How does a small protein grip a surface that is both oily and acidic? The site on this beta-lactamase from Alphaproteobacteria posed that problem, with isoleucines and aromatic rings lying close to aspartates and a glutamate. Covering the oily parts sheds water favorably, but any charge covered along with them needs a new partner.

The target had this sequence: MAYRRLTITAVWVLACVGPGQPGWAYAASADIQEADEAEADPSDPAPITLEDMQQGCDDGVAIDCLTLGHMYRDGNGVAQDAASAIAMYRTACDISKSDDEFGSYACHFAAAAYESGEGLPQDLTRALQLYEKSCKAGNDDSCSQARVVRLAISKS

The starting design was a 73-residue minibinder: QPGLSEGELELMLAIVKYLERRARKSPEAEELFEEAKKAYAEAEERADEFSPEETAAQRNRFLQIFYKFRRLQ

Co-folded model of the target and the binder:
């Protein structure tokens, strides 16, 4: 359902009555027309399309790549596709700056995919590298997971 | 598809954290941060109740908050 806002058009018709205009006169024709139909409010921003997000991702906007990655992973607005999700996360991770939370999250999700082997063959060394990048960018969960993966590698 | 997915909540939280670290630069930026924070709290509490259309609207809302903030930079 499209986002909607009711437009309330209040038409106040003040009936002038005899001398001493009593308070009831001001309400005589307050015709409060409630909007009978919810219409799209022109002030609402147009929906961001898949094409917009792909263009932003191609232009190096990490949050757009991250958003696409989640959409492919979850099948929201597109058919679920784990390989496409991972490609988007890797792209977001690769283009992100060190102080970019969106790239930090994207590196984390790419790392998790390599760790689990979901959509890609498992590669713990690659997962560790990506968790460490995410950790360095401020994702504390990735810092913890890097330690877990490092230990797993050392025990193999 | 059930409500807000884990990915949408993660995206929303990422935007809230991004603004939290940066929003002190102007009153307009602080307003965006407060809007995002309130919207995230409501979305997290009611995540299972969102229709697919409402889910898309929430994603759009949060991306627009981020784009508005970037333009203030």
């Amino acid at each position: 359902m499209a986002y909607r806002r009711l437009t309330i058009t209040a038409v106040w018709v003040l009936a002038c009555v005899g001398p001493g205009q009593p308070g009831w006169a001001y309400a005589a024709s307050a015709d409060i027309q409630e909007a009978d139909e919810a219409e799209a409010d022109p002030s609402d921003p147009a929906p961001i399309t898949l094409e917009d997000m792909q263009q932003g991702c191609d232009d190096g906007v990490a949050i757009d790549c991250l958003t696409l990655g989640h959409m492919y992973r979850d099948g929201n607005g597109v058919a679920q596709d784990a390989a496409s999700a991972i490609a988007m996360y890797r792209t977001a991770c690769d283009i992100s700056k060190s102080d970019d939370e969106f790239g930090s999250y994207a590196c984390h999700f790419a790392a998790a995919a390599y760790e689990s082997g979901e959509g890609l063959p498992q590669d713990l060394t690659r997962a560790l590298q990506l968790y460490e990048k995410s950790c360095k960018a401020g994702n504390d969960d990735s810092c913890s997971q890097a330690r877990v993966v490092r230990l797993a590698i050392s025990k193999s | 598809q059930p409500g807000l997915s884990e990915g949408e909540l993660e995206l929303m939280l990422a935007i809230v954290k991004y603004l939290e670290r940066r929003a002190r630069k102007s009153p307009e930026a602080e307003e965006l941060f407060e809007e995002a924070k309130k919207a995230y709290a409501e979305a997290e509490e009611r995540a299972d109740e969102f229709s697919p259309e409402e889910t898309a609207a929430q994603r759009n809302r949060f991306l627009q908050i981020f784009y508005k903030f970037r333009r203030l930079q």

Nothing here was measured at the bench, and all structures and binding effects were computational predictions.

The binder met the target mainly through its first and third helices. From the first, Leu11, Ala14, Ile15 and Tyr18 covered a patch formed by target Ile63, Thr67, Phe102 and Tyr105, flanked by salt bridges to target Arg73 and Glu101. The third helix shared that patch and extended to the target loop running from Pro45 to Ile48. A script chose the changes, and each round was built on the best design so far and compared with it.

The first round made R59H+L63A, and predicted affinity was much lower. Both positions were in the third helix, where Arg59 had lain against target Thr67 and Met71, and Leu63 against target Ile48 and Ile63. The variant had no reliable bound structure. Shortening both side chains plausibly left gaps, though their separate effects could not be told apart.

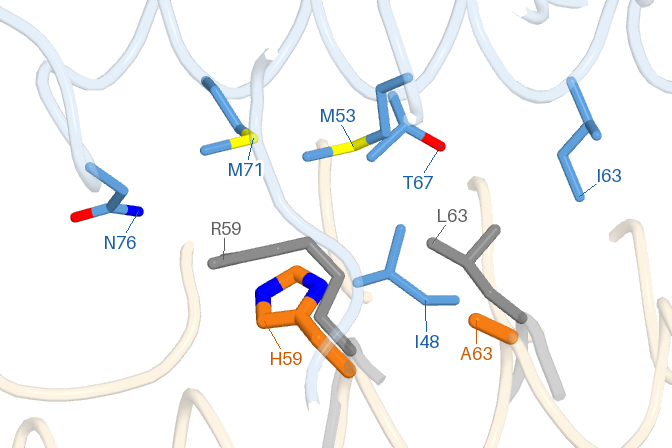
R59H+L63A is overlaid on the earlier pose, with old side chains in gray, new ones in orange and target residues, including Ile48, Ile63, Thr67 and Met71, in blue. In every panel, a dashed line is a polar contact in that particular model; a bond that most other predictions lack is treated as absent in the text.

With Y18V+R59W, the design was predicted to bind far more weakly. Tyr18, in the first helix, had rested on target Phe102, and valine offered less reach and no ring. At binder position 59, a rigid indole replaced a flexible, charged chain. Again the binder could not be placed with confidence, and either change might have been responsible.

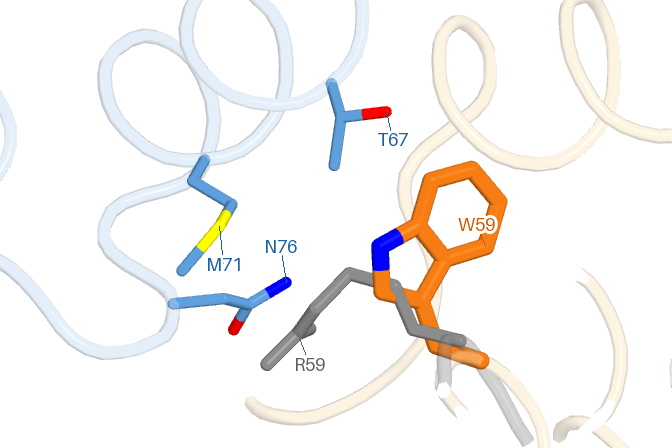
R59W is overlaid on the earlier pose near target Thr67, Met71 and Asn76.

Next came R59F+Y67K, which scored far below the starting design. Binder Tyr67 had covered target Ile48 and hydrogen-bonded to target Asp64. Lysine might in principle have paired with that aspartate, but no dependable pose emerged. Three different rings had now replaced Arg59 with similar results, always alongside another change, so the case for arginine was only suggestive.

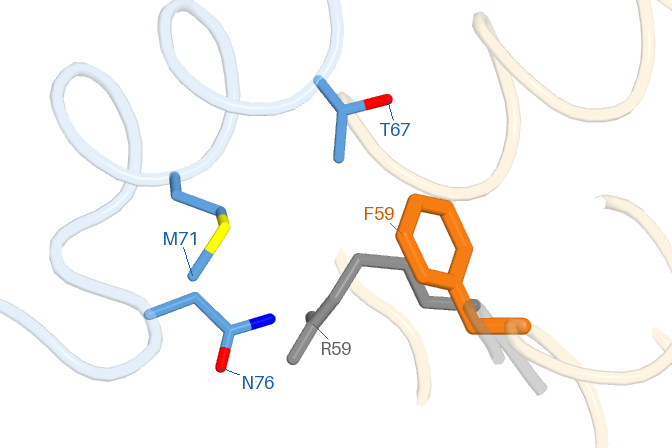
R59F is shown with target Thr67, Met71 and Asn76.

L63F on its own made the modelled interaction much weaker. The phenylalanine still touched target Ile48, but exchanged target Ile63 for Thr67. Binder Leu11 also lost target Ile63, while Arg59 lost target Thr67 and Glu10 lost target Phe109. I inferred that the broad ring fitted poorly where leucine had nestled, and disturbed the packing of both helices.

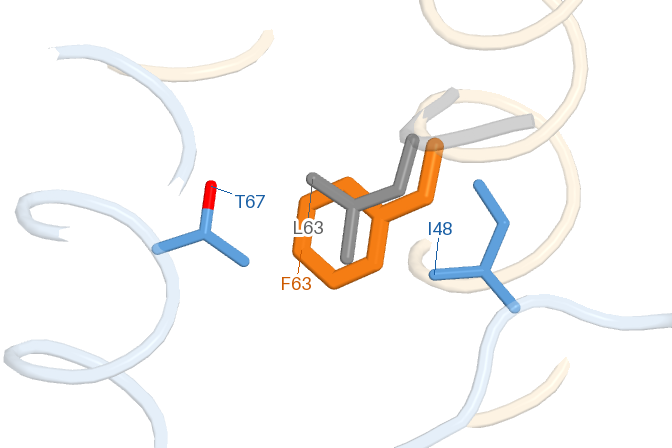
L63F appears beside target Ile48 and Thr67, with the old binder overlaid on the new pose.

For L63E+Y67F, predicted affinity was lower. The binder shifted, and its Glu63 lay against target Pro47 and Ile48, away from target Ile63. Its Phe67 kept target Ile48 but had no hydroxyl for target Asp64. Binder Arg59 lost its packing and Asn60 a hydrogen bond, although Arg22 gained a salt bridge to target Asp99. A carboxylate among oily groups was a likely cost, but the round did not isolate it.

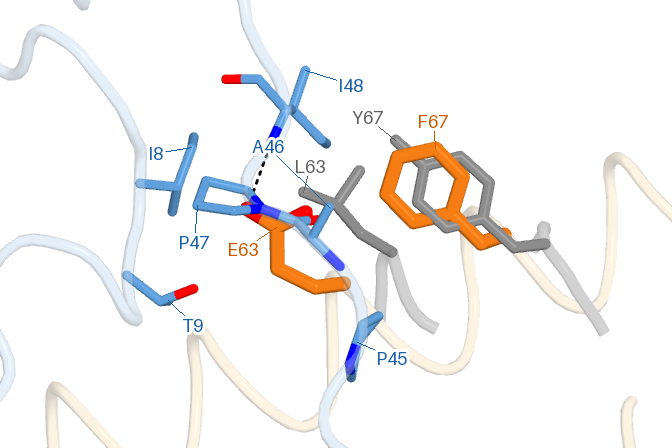
L63E+Y67F is shown near target Pro45, Ala46, Pro47 and Ile48, with the old binder overlaid on the new pose.

The single change Y67I was expected to give a much weaker binder. Isoleucine still met target Ile48, but the hydrogen bond to target Asp64 disappeared, as did the contact of binder Arg59 with target Met71. The preceding variant had also lacked that bond and had suffered less, so the aromatic ring probably mattered as well as the hydroxyl.

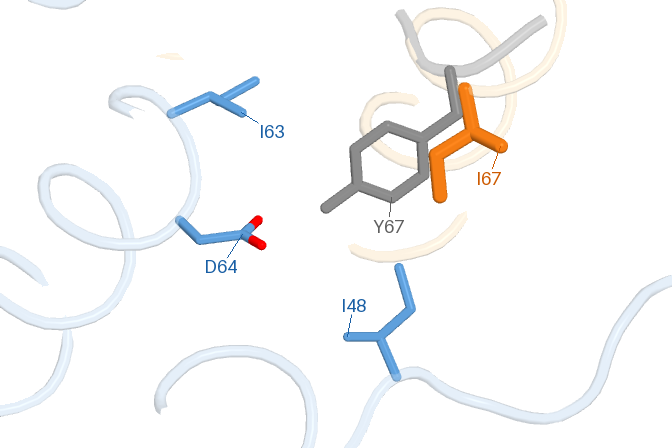
Y67I is shown with target Ile48, Ile63 and Asp64.

Q1G left predicted affinity essentially unchanged. Neither glutamine nor glycine made a lasting contact with the target from the binder's N-terminal loop, so there was little to gain or lose. The starting design remained the best design so far.

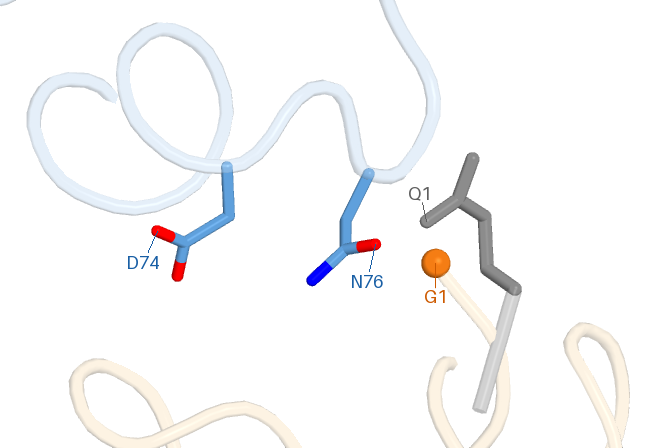
Q1G is shown with target Asp74 and Asn76.

After F66E, the modelled interaction was far weaker. In the third helix, Phe66 had packed against target Ile63 and Phe102, and glutamate touched the same pair. Keeping the same neighbors, however, did not mean keeping the same chemistry. A charge now sat against hydrophobic side chains, probably at a cost in lost hydration, and binder Tyr67 no longer bonded to target Asp64.

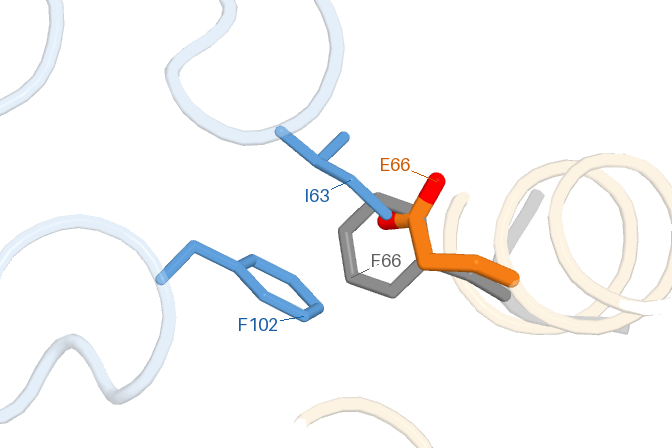
F66E is shown with target Ile63 and Phe102.

The pair E6R+G7L, at the start of the first helix, scored below the best design so far. Glu6 had only grazed target Arg73 and Asp74, and arginine found no stable partner. Gly7 had made a backbone hydrogen bond to target Asp74. Leucine lost that bond and lay against target His70, Arg73 and Phe109, while binder Glu10 lost its contact with that phenylalanine. The new packing may simply have displaced the old, though neither change was tested alone.

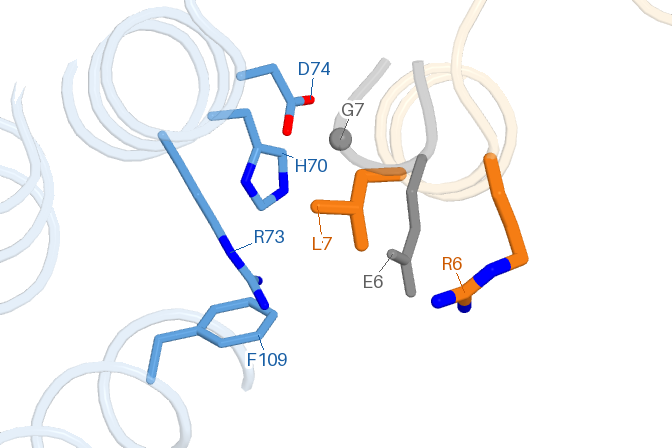
E6R+G7L is shown with target His70, Arg73, Asp74 and Phe109.

R70I was predicted to bind more weakly. Arg70, in the third helix, had merely brushed target Val61, and isoleucine made no consistent contact. Binder Glu10 again lost target Phe109. These contacts explained little, although removing a positive charge near an acidic surface could have contributed.

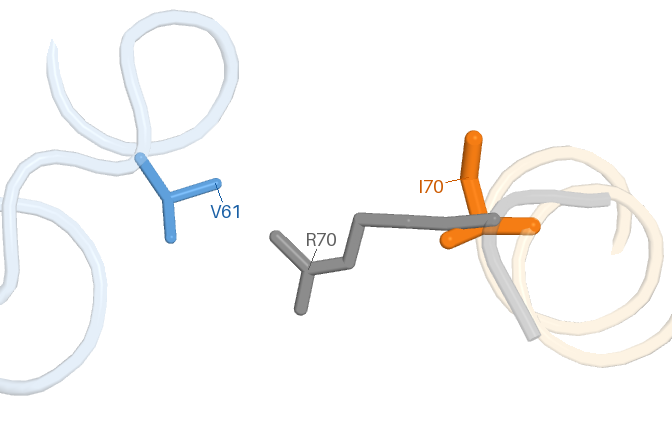
R70I is shown with target Val61.

Then came E8M, and predicted affinity was higher. Glu8, in the first helix, had hydrogen-bonded to target Asn76, but had also held its negative charge close to target Asp74. Methionine touched both only lightly, and binder Arg59 picked up a hydrogen bond to target Asn76. Relief of charge repulsion was a likely reason, with the asparagine still finding a partner. This variant became the best design so far.

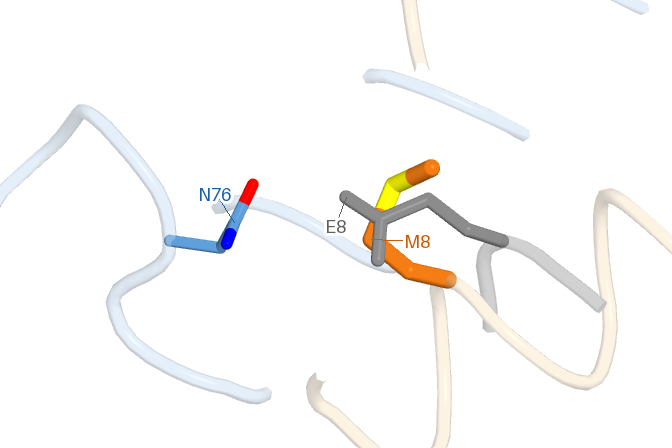
E8M is shown with target Asn76.

Added to that design, Q64H+F66Y was predicted to bind more tightly. Binder Gln64 had been resting on target Ile48, whereas histidine also covered target Pro45 and hydrogen-bonded to the backbone of target Ala46. Binder Asn60 gained bonds to the backbone of both those loop residues. Meanwhile, binder Tyr66 kept the packing against target Ile63 and Phe102 and added a hydrogen bond to target Asp100. Each change appeared to supply a polar partner while preserving hydrophobic cover, but the credit could not be divided. Both were carried forward with E8M.

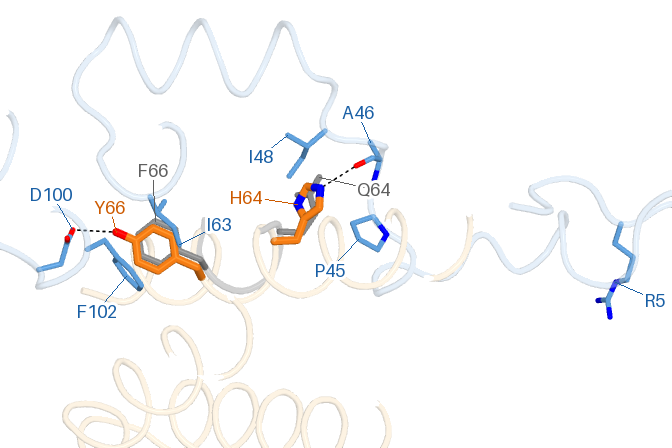
Q64H+F66Y is shown with target Pro45, Ala46, Ile48, Ile63, Asp100 and Phe102.

G7P scored about level with the best design so far. Proline, which lacks a backbone NH, gave up the bond to target Asp74 and packed against target His70 and Phe109. Binder Leu11 gained target Leu66, His70 and Phe102, but Glu10 lost target Arg73 and Phe109, and Ser5 no longer leaned on target Asp74. Gains and losses seemed to cancel, and glycine stayed.

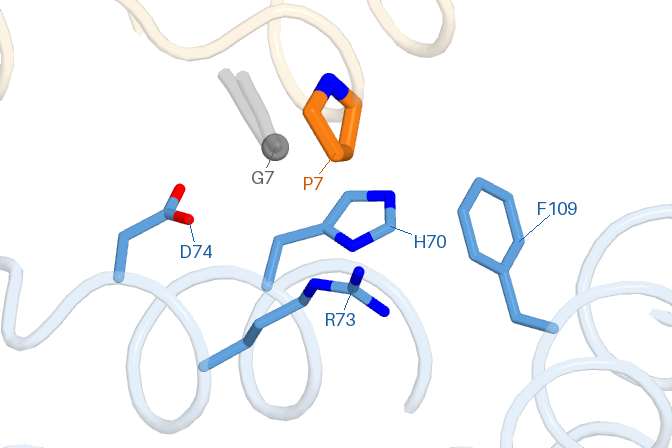
G7P is shown with target His70, Arg73, Asp74 and Phe109.

With M8H, the modelled interaction got weaker. In the best design so far, Met8 had settled against target Asn76, whereas histidine only skimmed target Asp74. Taken with the original glutamate, this suggested that removing the acid was only part of the story, and that a flexible, nonpolar chain suited this spot better than a polar ring. Methionine was kept.

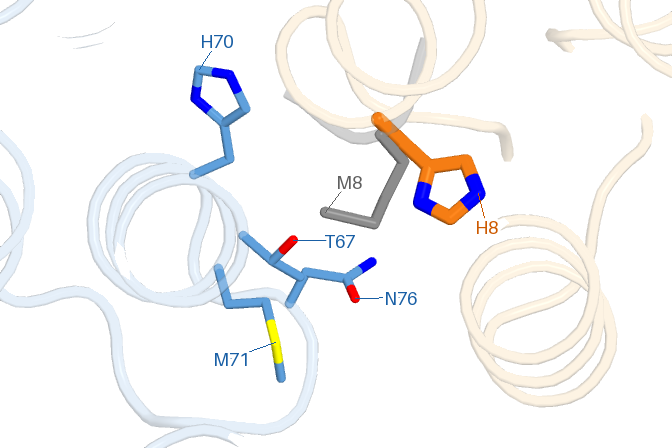
M8H is shown with target Thr67, His70, Met71 and Asn76.

G7P+Q58A made no appreciable difference to predicted affinity. Binder position 58, in the third helix, had no regular contact as either glutamine or alanine. The pose shifted, and Pro7 met target His70, Arg73 and Phe109, with a backbone hydrogen bond to the histidine replacing the one to target Asp74. Binder Leu11 gained and Ser5 and Glu10 lost the same contacts as with proline alone. Neither change was adopted.

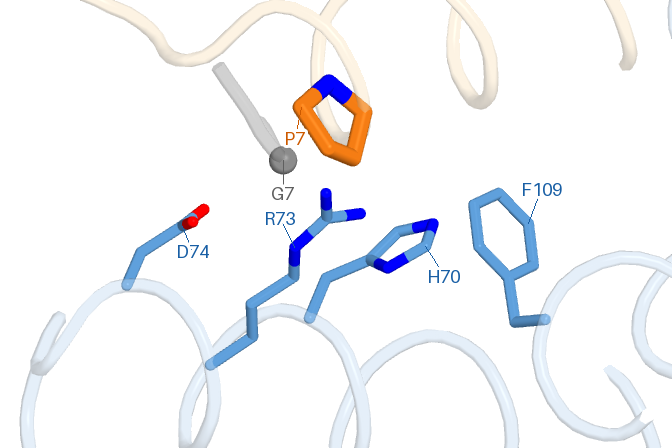
G7P is shown with target His70, Arg73, Asp74 and Phe109.

Y18D was expected to make a far weaker binder. Tyr18 had been covering target Asp100 and Phe102, and aspartate retained only the phenylalanine. Three nearby or distant polar links also broke: binder Arg22 to target Glu101, Tyr66 to target Asp100, and Gly7 to target Asp74. The likely trouble was twofold, with a large ring removed and a negative charge introduced beside an acidic loop.

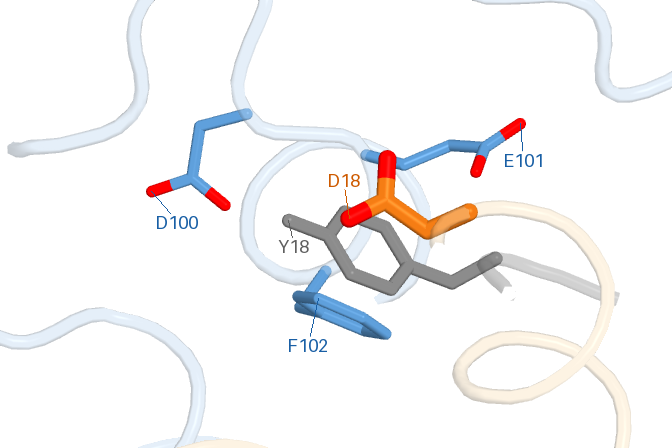
Y18D is shown with target Asp100, Glu101 and Phe102.

The best design overall therefore carried E8M+Q64H+F66Y, and its predicted affinity was much higher than at the start. Its interface was modelled with confidence, and there binder Arg70 formed salt bridges to target Asp99 and Asp100.

Its sequence was: QPGLSEGMLELMLAIVKYLERRARKSPEAEELFEEAKKAYAEAEERADEFSPEETAAQRNRFLHIYYKFRRLQ

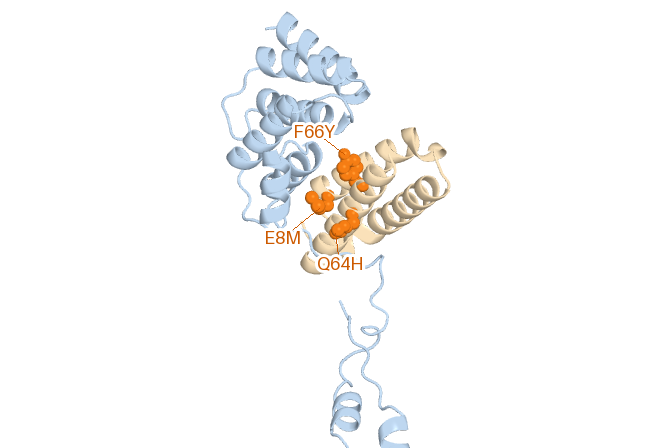
The whole final complex has the target in pale blue, the binder in pale orange and the side chains that differ from the start as orange spheres.

So what did this target want from a binder? The predictions favored a snug hydrophobic center over target Ile48, Ile63 and Phe102, with leucine at binder position 63 and aromatic rings at 18, 66 and 67. Binder Leu11, Ala14 and Ile15 completed that center, though they were never varied. At its edges, the favored design paired packing with hydrogen bonds, from Tyr66 to target Asp100, Tyr67 to target Asp64, and Asn60 and His64 to the target's loop backbone.

Around the rim, the predictions favored methionine at binder position 8, glycine or proline at 7, and arginine at 70 and, less certainly, 59. Binder Arg21 and Arg22 stayed paired with target Glu101, and Glu10 with target Arg73. The things to avoid were acids at binder positions 8, 18 and 66, and probably 63, a bulky ring at 63, and the loss of the ring at 67.